# A nanobody for a bacterial coiled coil domain-containing protein

Target, a bacterial coiled coil domain-containing protein: MSKKDELVHEIKAQIDEWSAEIEILEKQIEKAKPDIKVKQEEQLSLLRNKYYEAKQKLLDVQSSSEEAWDDIKEGIEDSWKSIQSAFSKALLRFK

Starting nanobody, numbered sequentially: QVQLQESGGGLVQAGGSLRLSCAASGNTRRLNVMGWYRQAPGKEREFVAAISKFLQTDYADSVKGRFTISRDNAKNTVYLQMNSLKPEDTAVYYCASITRGYWGQGTQVTVSS

All structures and statements about binding here come from prediction, not measurement.

## Around the target's Leu92

Val33Trp, in CDR1, greatly reduces predicted binding. The binder's Val33 rests against the target's Leu91 and Leu92, whereas the tryptophan variant cannot be placed reliably. The indole is probably too large for this hydrophobic spot, and valine stays.

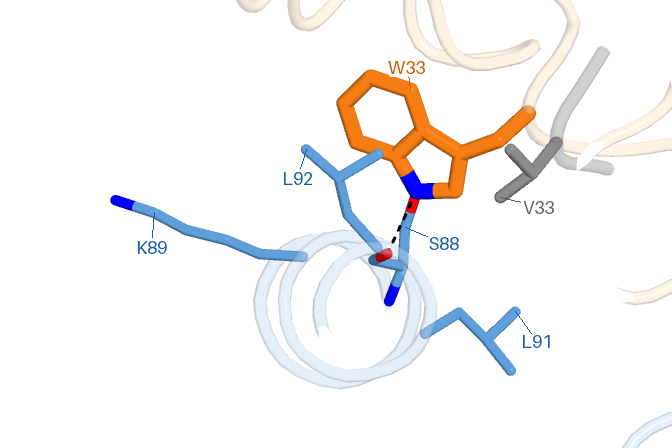
Val33Trp beside the target's Ser88, Lys89, Leu91 and Leu92, with the old side chain gray, the new one orange and target residues blue. Each close-up shows one of several predicted models, with close polar atoms joined by dashes; the text goes by what most predictions agree on, which may be fewer bonds.

With Ile51Met in CDR2, the nanobody is a poorer predicted binder. Either side chain only grazes the target's Leu92, but the binder's Asp58 stops packing against the target's Lys95. The cost may be indirect, through a shift in the loop, and isoleucine is retained.

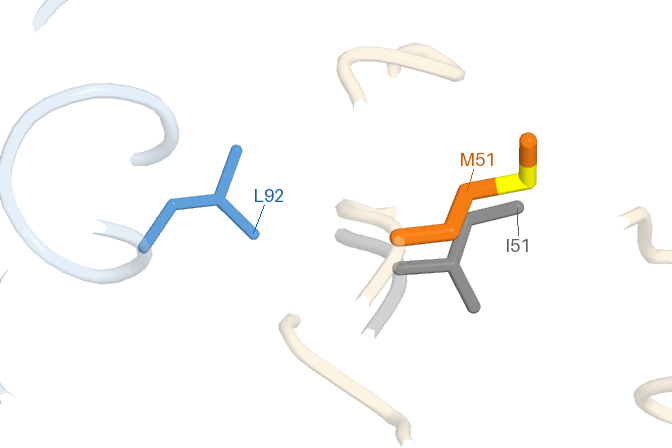
Ile51Met near the target's Leu92.

Ser52Ala, next door, also comes out behind the starting design in the prediction. Serine lies against the target's Ser88 and Leu92, and with alanine the binding geometry becomes uncertain. The hydroxyl may matter here, so serine remains.

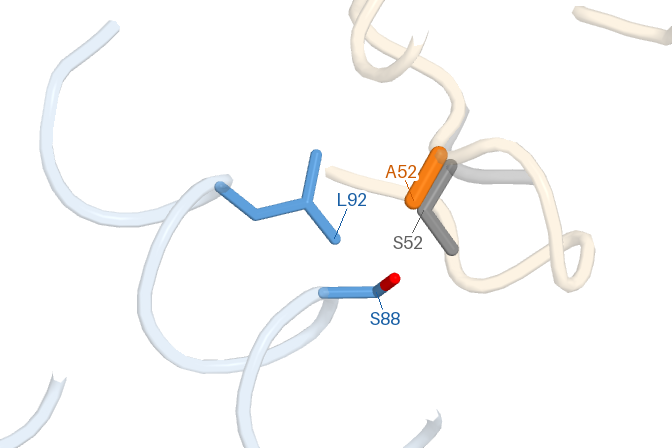
Ser52Ala with the target's Ser88 and Leu92.

## Across the CDRs

Under Arg30Ile, Val33Pro, Ala50Phe and Asp58Glu together, the modelled interface deteriorates sharply. Originally, Arg30 touches the target's Glu17, Val33 meets its leucine pair, Ala50 skims Leu92 and Lys95, and Asp58 forms a salt bridge with Lys95. The variant has no dependable placement. Proline could distort the backbone and phenylalanine could crowd the surface, but the blame cannot be assigned, and all four are dropped.

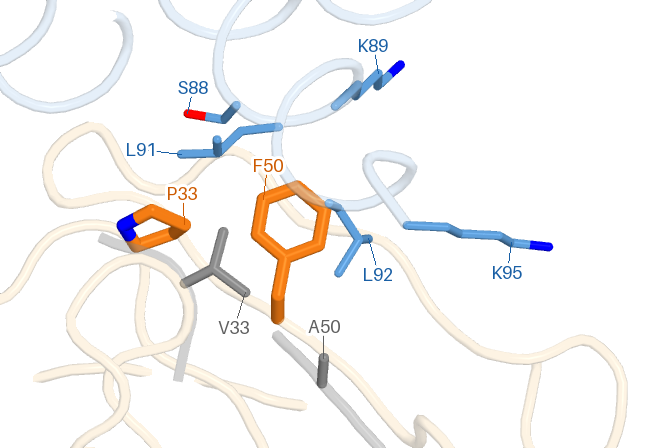
Val33Pro and Ala50Phe with the target's Ser88, Lys89, Leu91, Leu92 and Lys95.

A variant carrying Val33Asp, Ser52Gly, Asp58Trp and Thr99Pro is far less likely to bind, by the model. It too has no clear docking position and is set aside. It puts a charge where valine meets the target's leucines, and removes the Ser52 side chain, the acid paired with the target's Lys95, and the CDR3 threonine that hydrogen-bonds to the target's Glu21. Any of these could contribute.

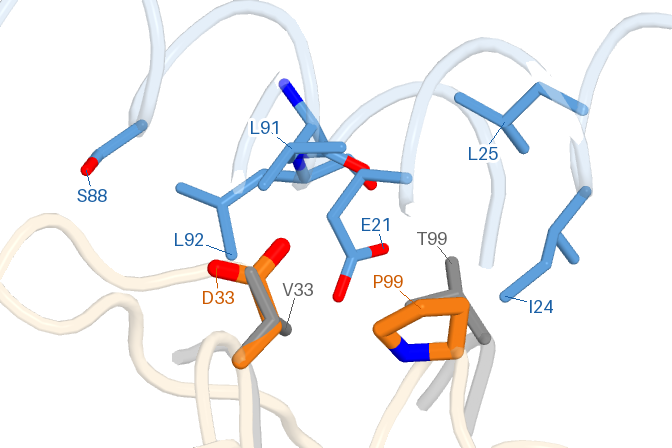
Thr99Pro and Val33Asp, overlaid on the earlier design's pose, with the target's Glu21, Ile24, Leu25, Ser88, Leu91 and Leu92.

Combining Val33Ile, Ser52Lys, Lys53Met and Gln56Leu reduces predicted binding heavily. The binder's Lys53 hardly reaches the target's Glu17, but Gln56 hydrogen-bonds to the target's Ser85 and to the backbone of Ser85 and Lys89, which a leucine side chain cannot do. Larger residues at 33 and 52 may also fit badly. With no trustworthy complex to separate these effects, the starting sequence remains the best design so far.

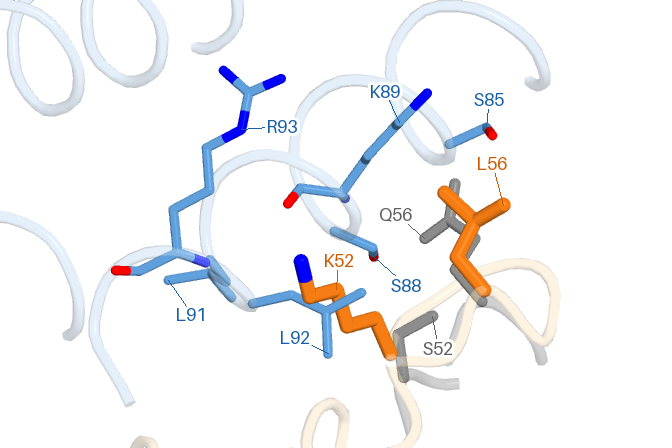
Gln56Leu and Ser52Lys, overlaid on the earlier design's pose, with the target's Ser85, Ser88, Lys89, Leu91, Leu92 and Arg93.

## CDR3 near the target's Ile24

Gly101Asn improves predicted binding. Glycine has no consistent contact with the target, and asparagine merely brushes its Ile24. Elsewhere, the binder's Arg30 gains a salt bridge to Glu17 and its Ile98 packs on Leu91 and Phe94, while its Thr99 loses the hydrogen bond to Glu21. Replacing a flexible glycine may settle CDR3 into a different fit. This becomes the best design so far.

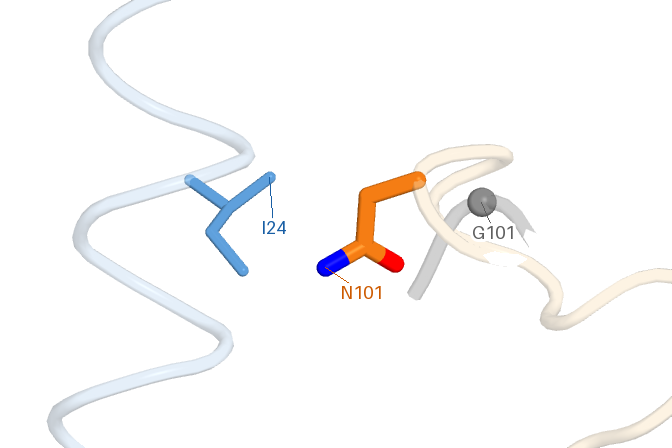
Gly101Asn near the target's Ile24.

## Along the target's two helices

Gln56Glu falls far behind the best design so far in the prediction. Glutamate still hydrogen-bonds to the target's Ser85 and lies along Lys89, but the bonds to their backbone disappear, as does the binder's Thr99 contact with Ile24. Glutamine's amide can donate hydrogen bonds to backbone carbonyls and a carboxylate cannot, which likely outweighs any attraction to the lysine. Glutamine stays.

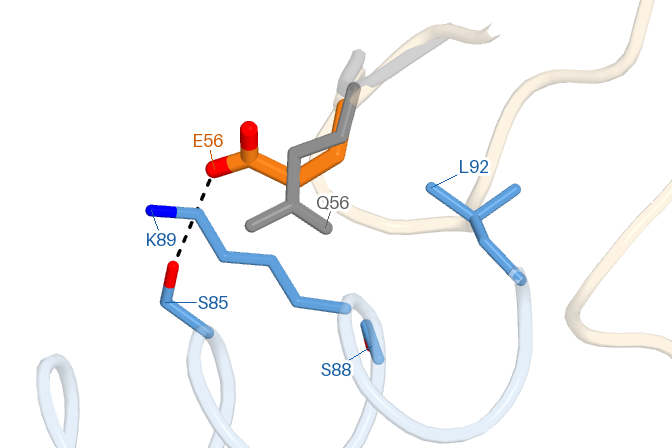
Gln56Glu with the target's Ser85, Ser88, Lys89 and Leu92.

The modelled interface improves with Asn32Leu, Ser52Thr, Phe54Leu and Thr99Val together. Leu32 gives up asparagine's hydrogen bond to the target's Ser88 but reaches from Leu91 across to Glu17 and Glu21. Thr52 hydrogen-bonds to Ser88 and packs on Leu92, both of which serine by now only grazes. Leu54 covers the target's Gln84 and Ser88, where phenylalanine covered Gln84 and Ser85. Val99 keeps threonine's packing on Ile24 and Leu25 and its backbone hydrogen bond to Gln28, and adds packing on Glu21.

Nearby, the binder's Gln56 gains a hydrogen bond to Ser88 and Arg100 a salt bridge to Glu21, although Arg30 loses its bridge, Arg29 leaves Glu17 and Val33 leaves Leu92. Better packing across both helices is a plausible cause, but no single substitution can be credited. All four are carried forward.

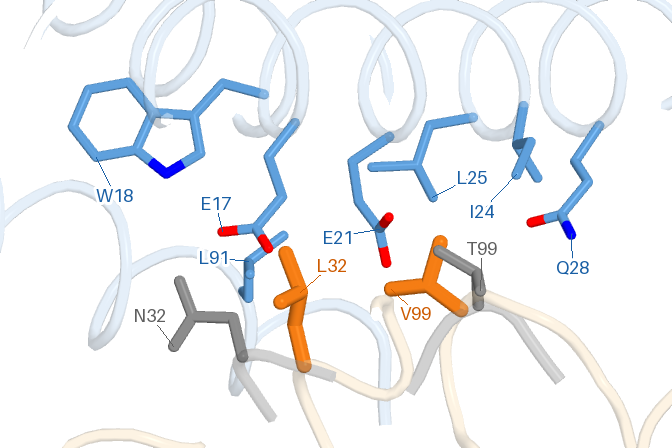
Thr99Val and Asn32Leu with the target's Glu17, Trp18, Glu21, Ile24, Leu25, Gln28 and Leu91.

Adding Lys53Tyr makes the nanobody more likely to bind, by the model. Lysine scarcely touches the target's Glu17, whereas tyrosine hydrogen-bonds to Gln14 and Trp18 and packs against Gln14 and Ser88. The binder's Arg30 also recovers its salt bridge. A rigid ring with a polar tip seems well suited to spanning the two helices, and this variant is now the best design so far.

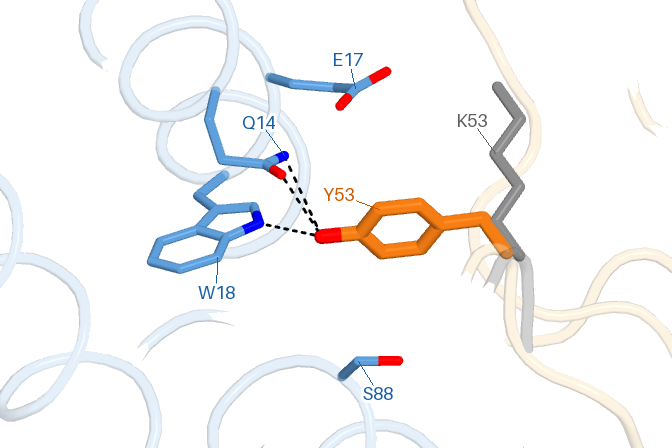
Lys53Tyr with the target's Gln14, Glu17, Trp18 and Ser88.

## CDR3 between the target's Leu25 and Phe94

Val99Leu gives a much poorer predicted binder. Leucine keeps the contact with the target's Glu21 and the backbone bond to Gln28, but trades Ile24 and Leu25 for Leu91 and Phe94. The binder's Arg30 also stops packing on Glu17. The longer side chain appears to seat CDR3 differently, so valine is kept.

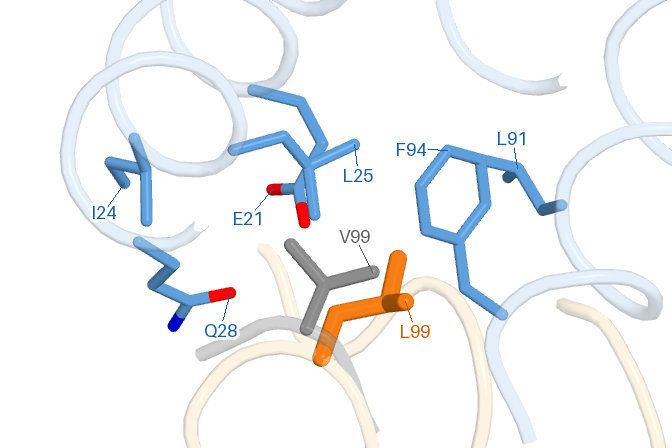
Val99Leu with the target's Glu21, Ile24, Leu25, Gln28, Leu91 and Phe94.

Predicted binding also drops steeply with Val99Tyr. The ring makes the same move toward the target's Leu91 and Phe94, with a hydrogen bond to the Leu91 backbone replacing the one to Gln28. The binder's Arg30 loses Glu17 altogether, and Tyr53 comes off Ser88. This site seems to suit compact, beta-branched residues such as threonine and the retained valine.

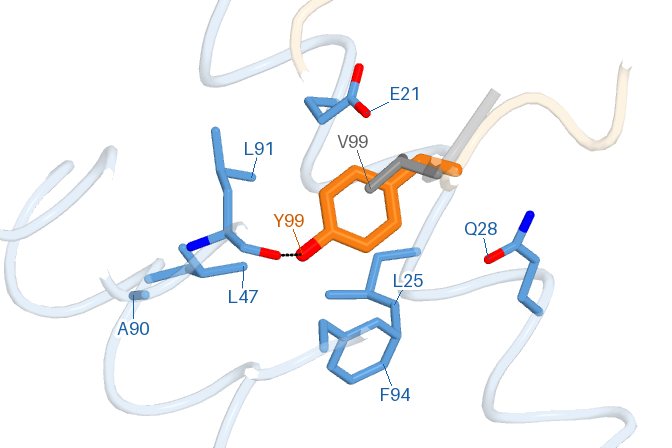
Val99Tyr with the target's Glu21, Leu25, Gln28, Leu47, Ala90, Leu91 and Phe94.

## From the target's Gln84 to Lys95

With Asp58Tyr, the modelled interface deteriorates badly. Aspartate packs against the target's Lys95 and pairs with its charge, while the tyrosine variant yields no reliable complex. Lost charge, added bulk or both may be responsible. Aspartate stays.

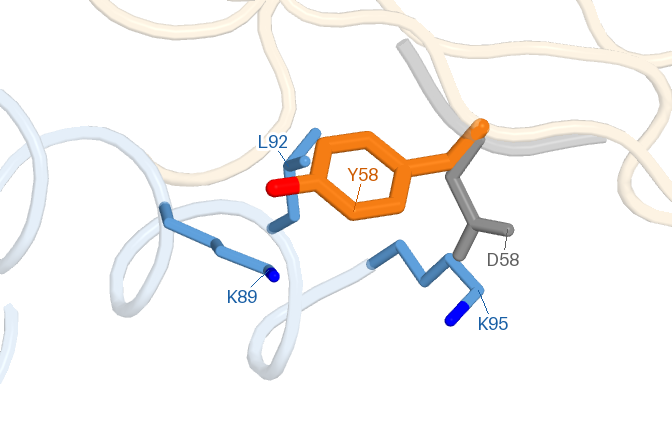
Asp58Tyr, overlaid on the earlier design's pose, with the target's Lys89, Leu92 and Lys95.

Leu54Val reduces predicted binding and is not kept. Leucine sits against the target's Gln84 and Ser88, which valine seems too short to reach properly. The binder's Tyr53 and Gln56 also lose their packing on Ser88, and Arg30 its salt bridge.

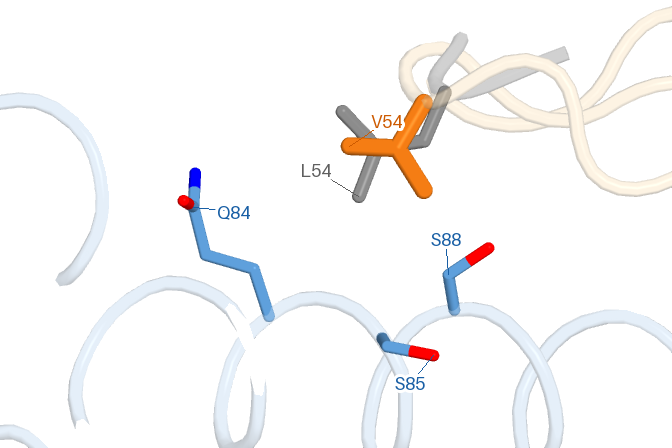
Leu54Val with the target's Gln84, Ser85 and Ser88.

Leu54Gln comes out far behind in the prediction, so leucine again remains. Glutamine hydrogen-bonds to the target's Ser88 but gives up leucine's packing, and the binder's Tyr53 loses its hold on Gln14 and Trp18. Although this patch of the target is polar, a sizeable nonpolar residue seems to cover it better and support the neighbouring tyrosine.

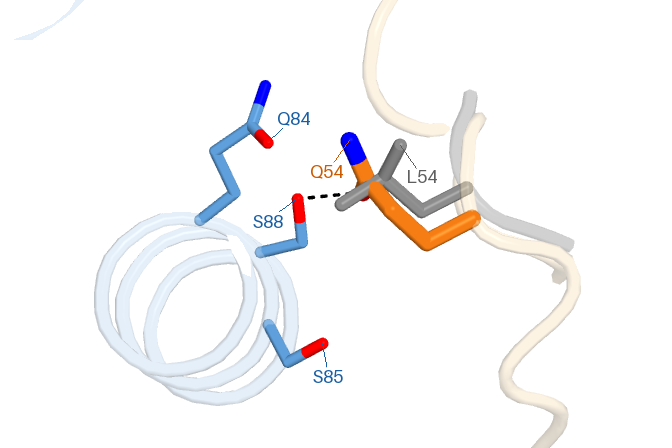
Leu54Gln with the target's Gln84, Ser85 and Ser88.

Leu32Phe, Gln56Val, Ile98Trp and Arg100Ile together leave the nanobody much less likely to bind, by the model. Phe32 keeps the target's Glu21 but loses Leu91, and Val56 makes only glancing contacts in place of glutamine's hydrogen bonds. Trp98 packs on Lys95 just as isoleucine does, while Ile100 keeps Ile24 but forfeits the salt bridge to Glu21. The binder's Arg30 also leaves Glu17, and Tyr53 leaves Ser88. Lost polar pairings probably contribute, though the effects cannot be separated, and the set is discarded.

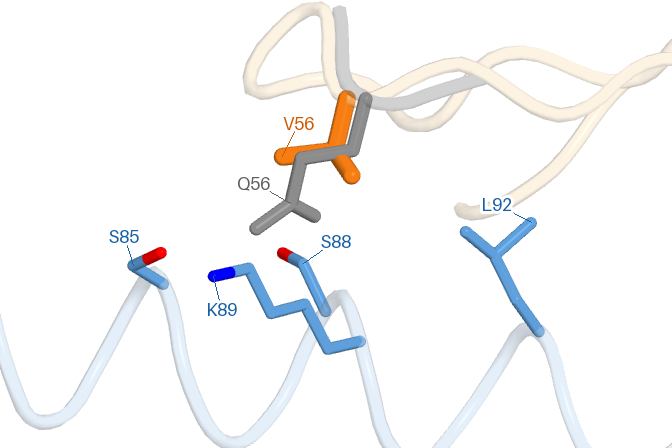
Gln56Val with the target's Ser85, Ser88, Lys89 and Leu92.

## What the predictions favor

The best design overall carries Asn32Leu, Ser52Thr, Lys53Tyr, Phe54Leu, Thr99Val and Gly101Asn. It is a far better predicted binder than the start, with a confidently modelled interface.

Final nanobody: QVQLQESGGGLVQAGGSLRLSCAASGNTRRLLVMGWYRQAPGKEREFVAAITYLLQTDYADSVKGRFTISRDNAKNTVYLQMNSLKPEDTAVYYCASIVRNYWGQGTQVTVSS

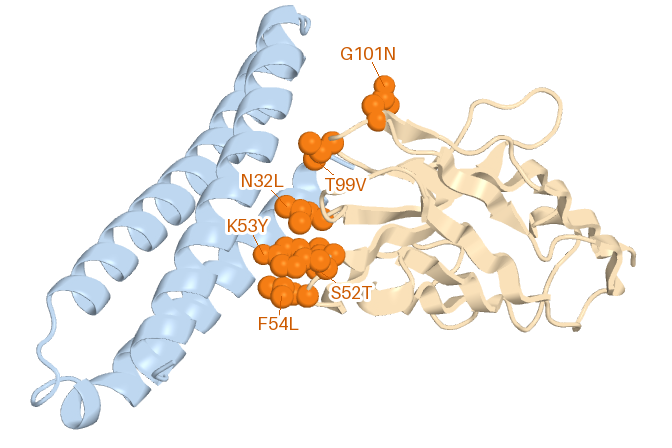
The whole final complex, with the target pale blue, the binder pale orange and side chains that differ from the start shown as orange spheres.

The predictions favor a binder that spans both helices with closely fitted side chains. Leu32 and Val33 cover the target's Leu91, Thr52 meets Ser88 and Leu92, and a compact Val99 rests on Ile24 and Leu25. In CDR2, they favor a ring with a hydrogen-bonding tip at 53 for the target's Gln14 and Trp18, a nonpolar residue of leucine's reach at 54, and an amide donor at 56 for the target's backbone. Charges pair around this core: the binder's Arg30 with Glu17, Arg100 with Glu21, and Asp58 with Lys95, which the binder's Phe47 and Ile98 also flank. Asparagine is preferred to glycine at 101, apparently for indirect reasons.

The substitutions to avoid, by the model, are bulky residues at 33, 58 and 99, methionine at 51, loss of the hydroxyl at 52, a shorter or polar residue at 54, and loss of the amide at 56.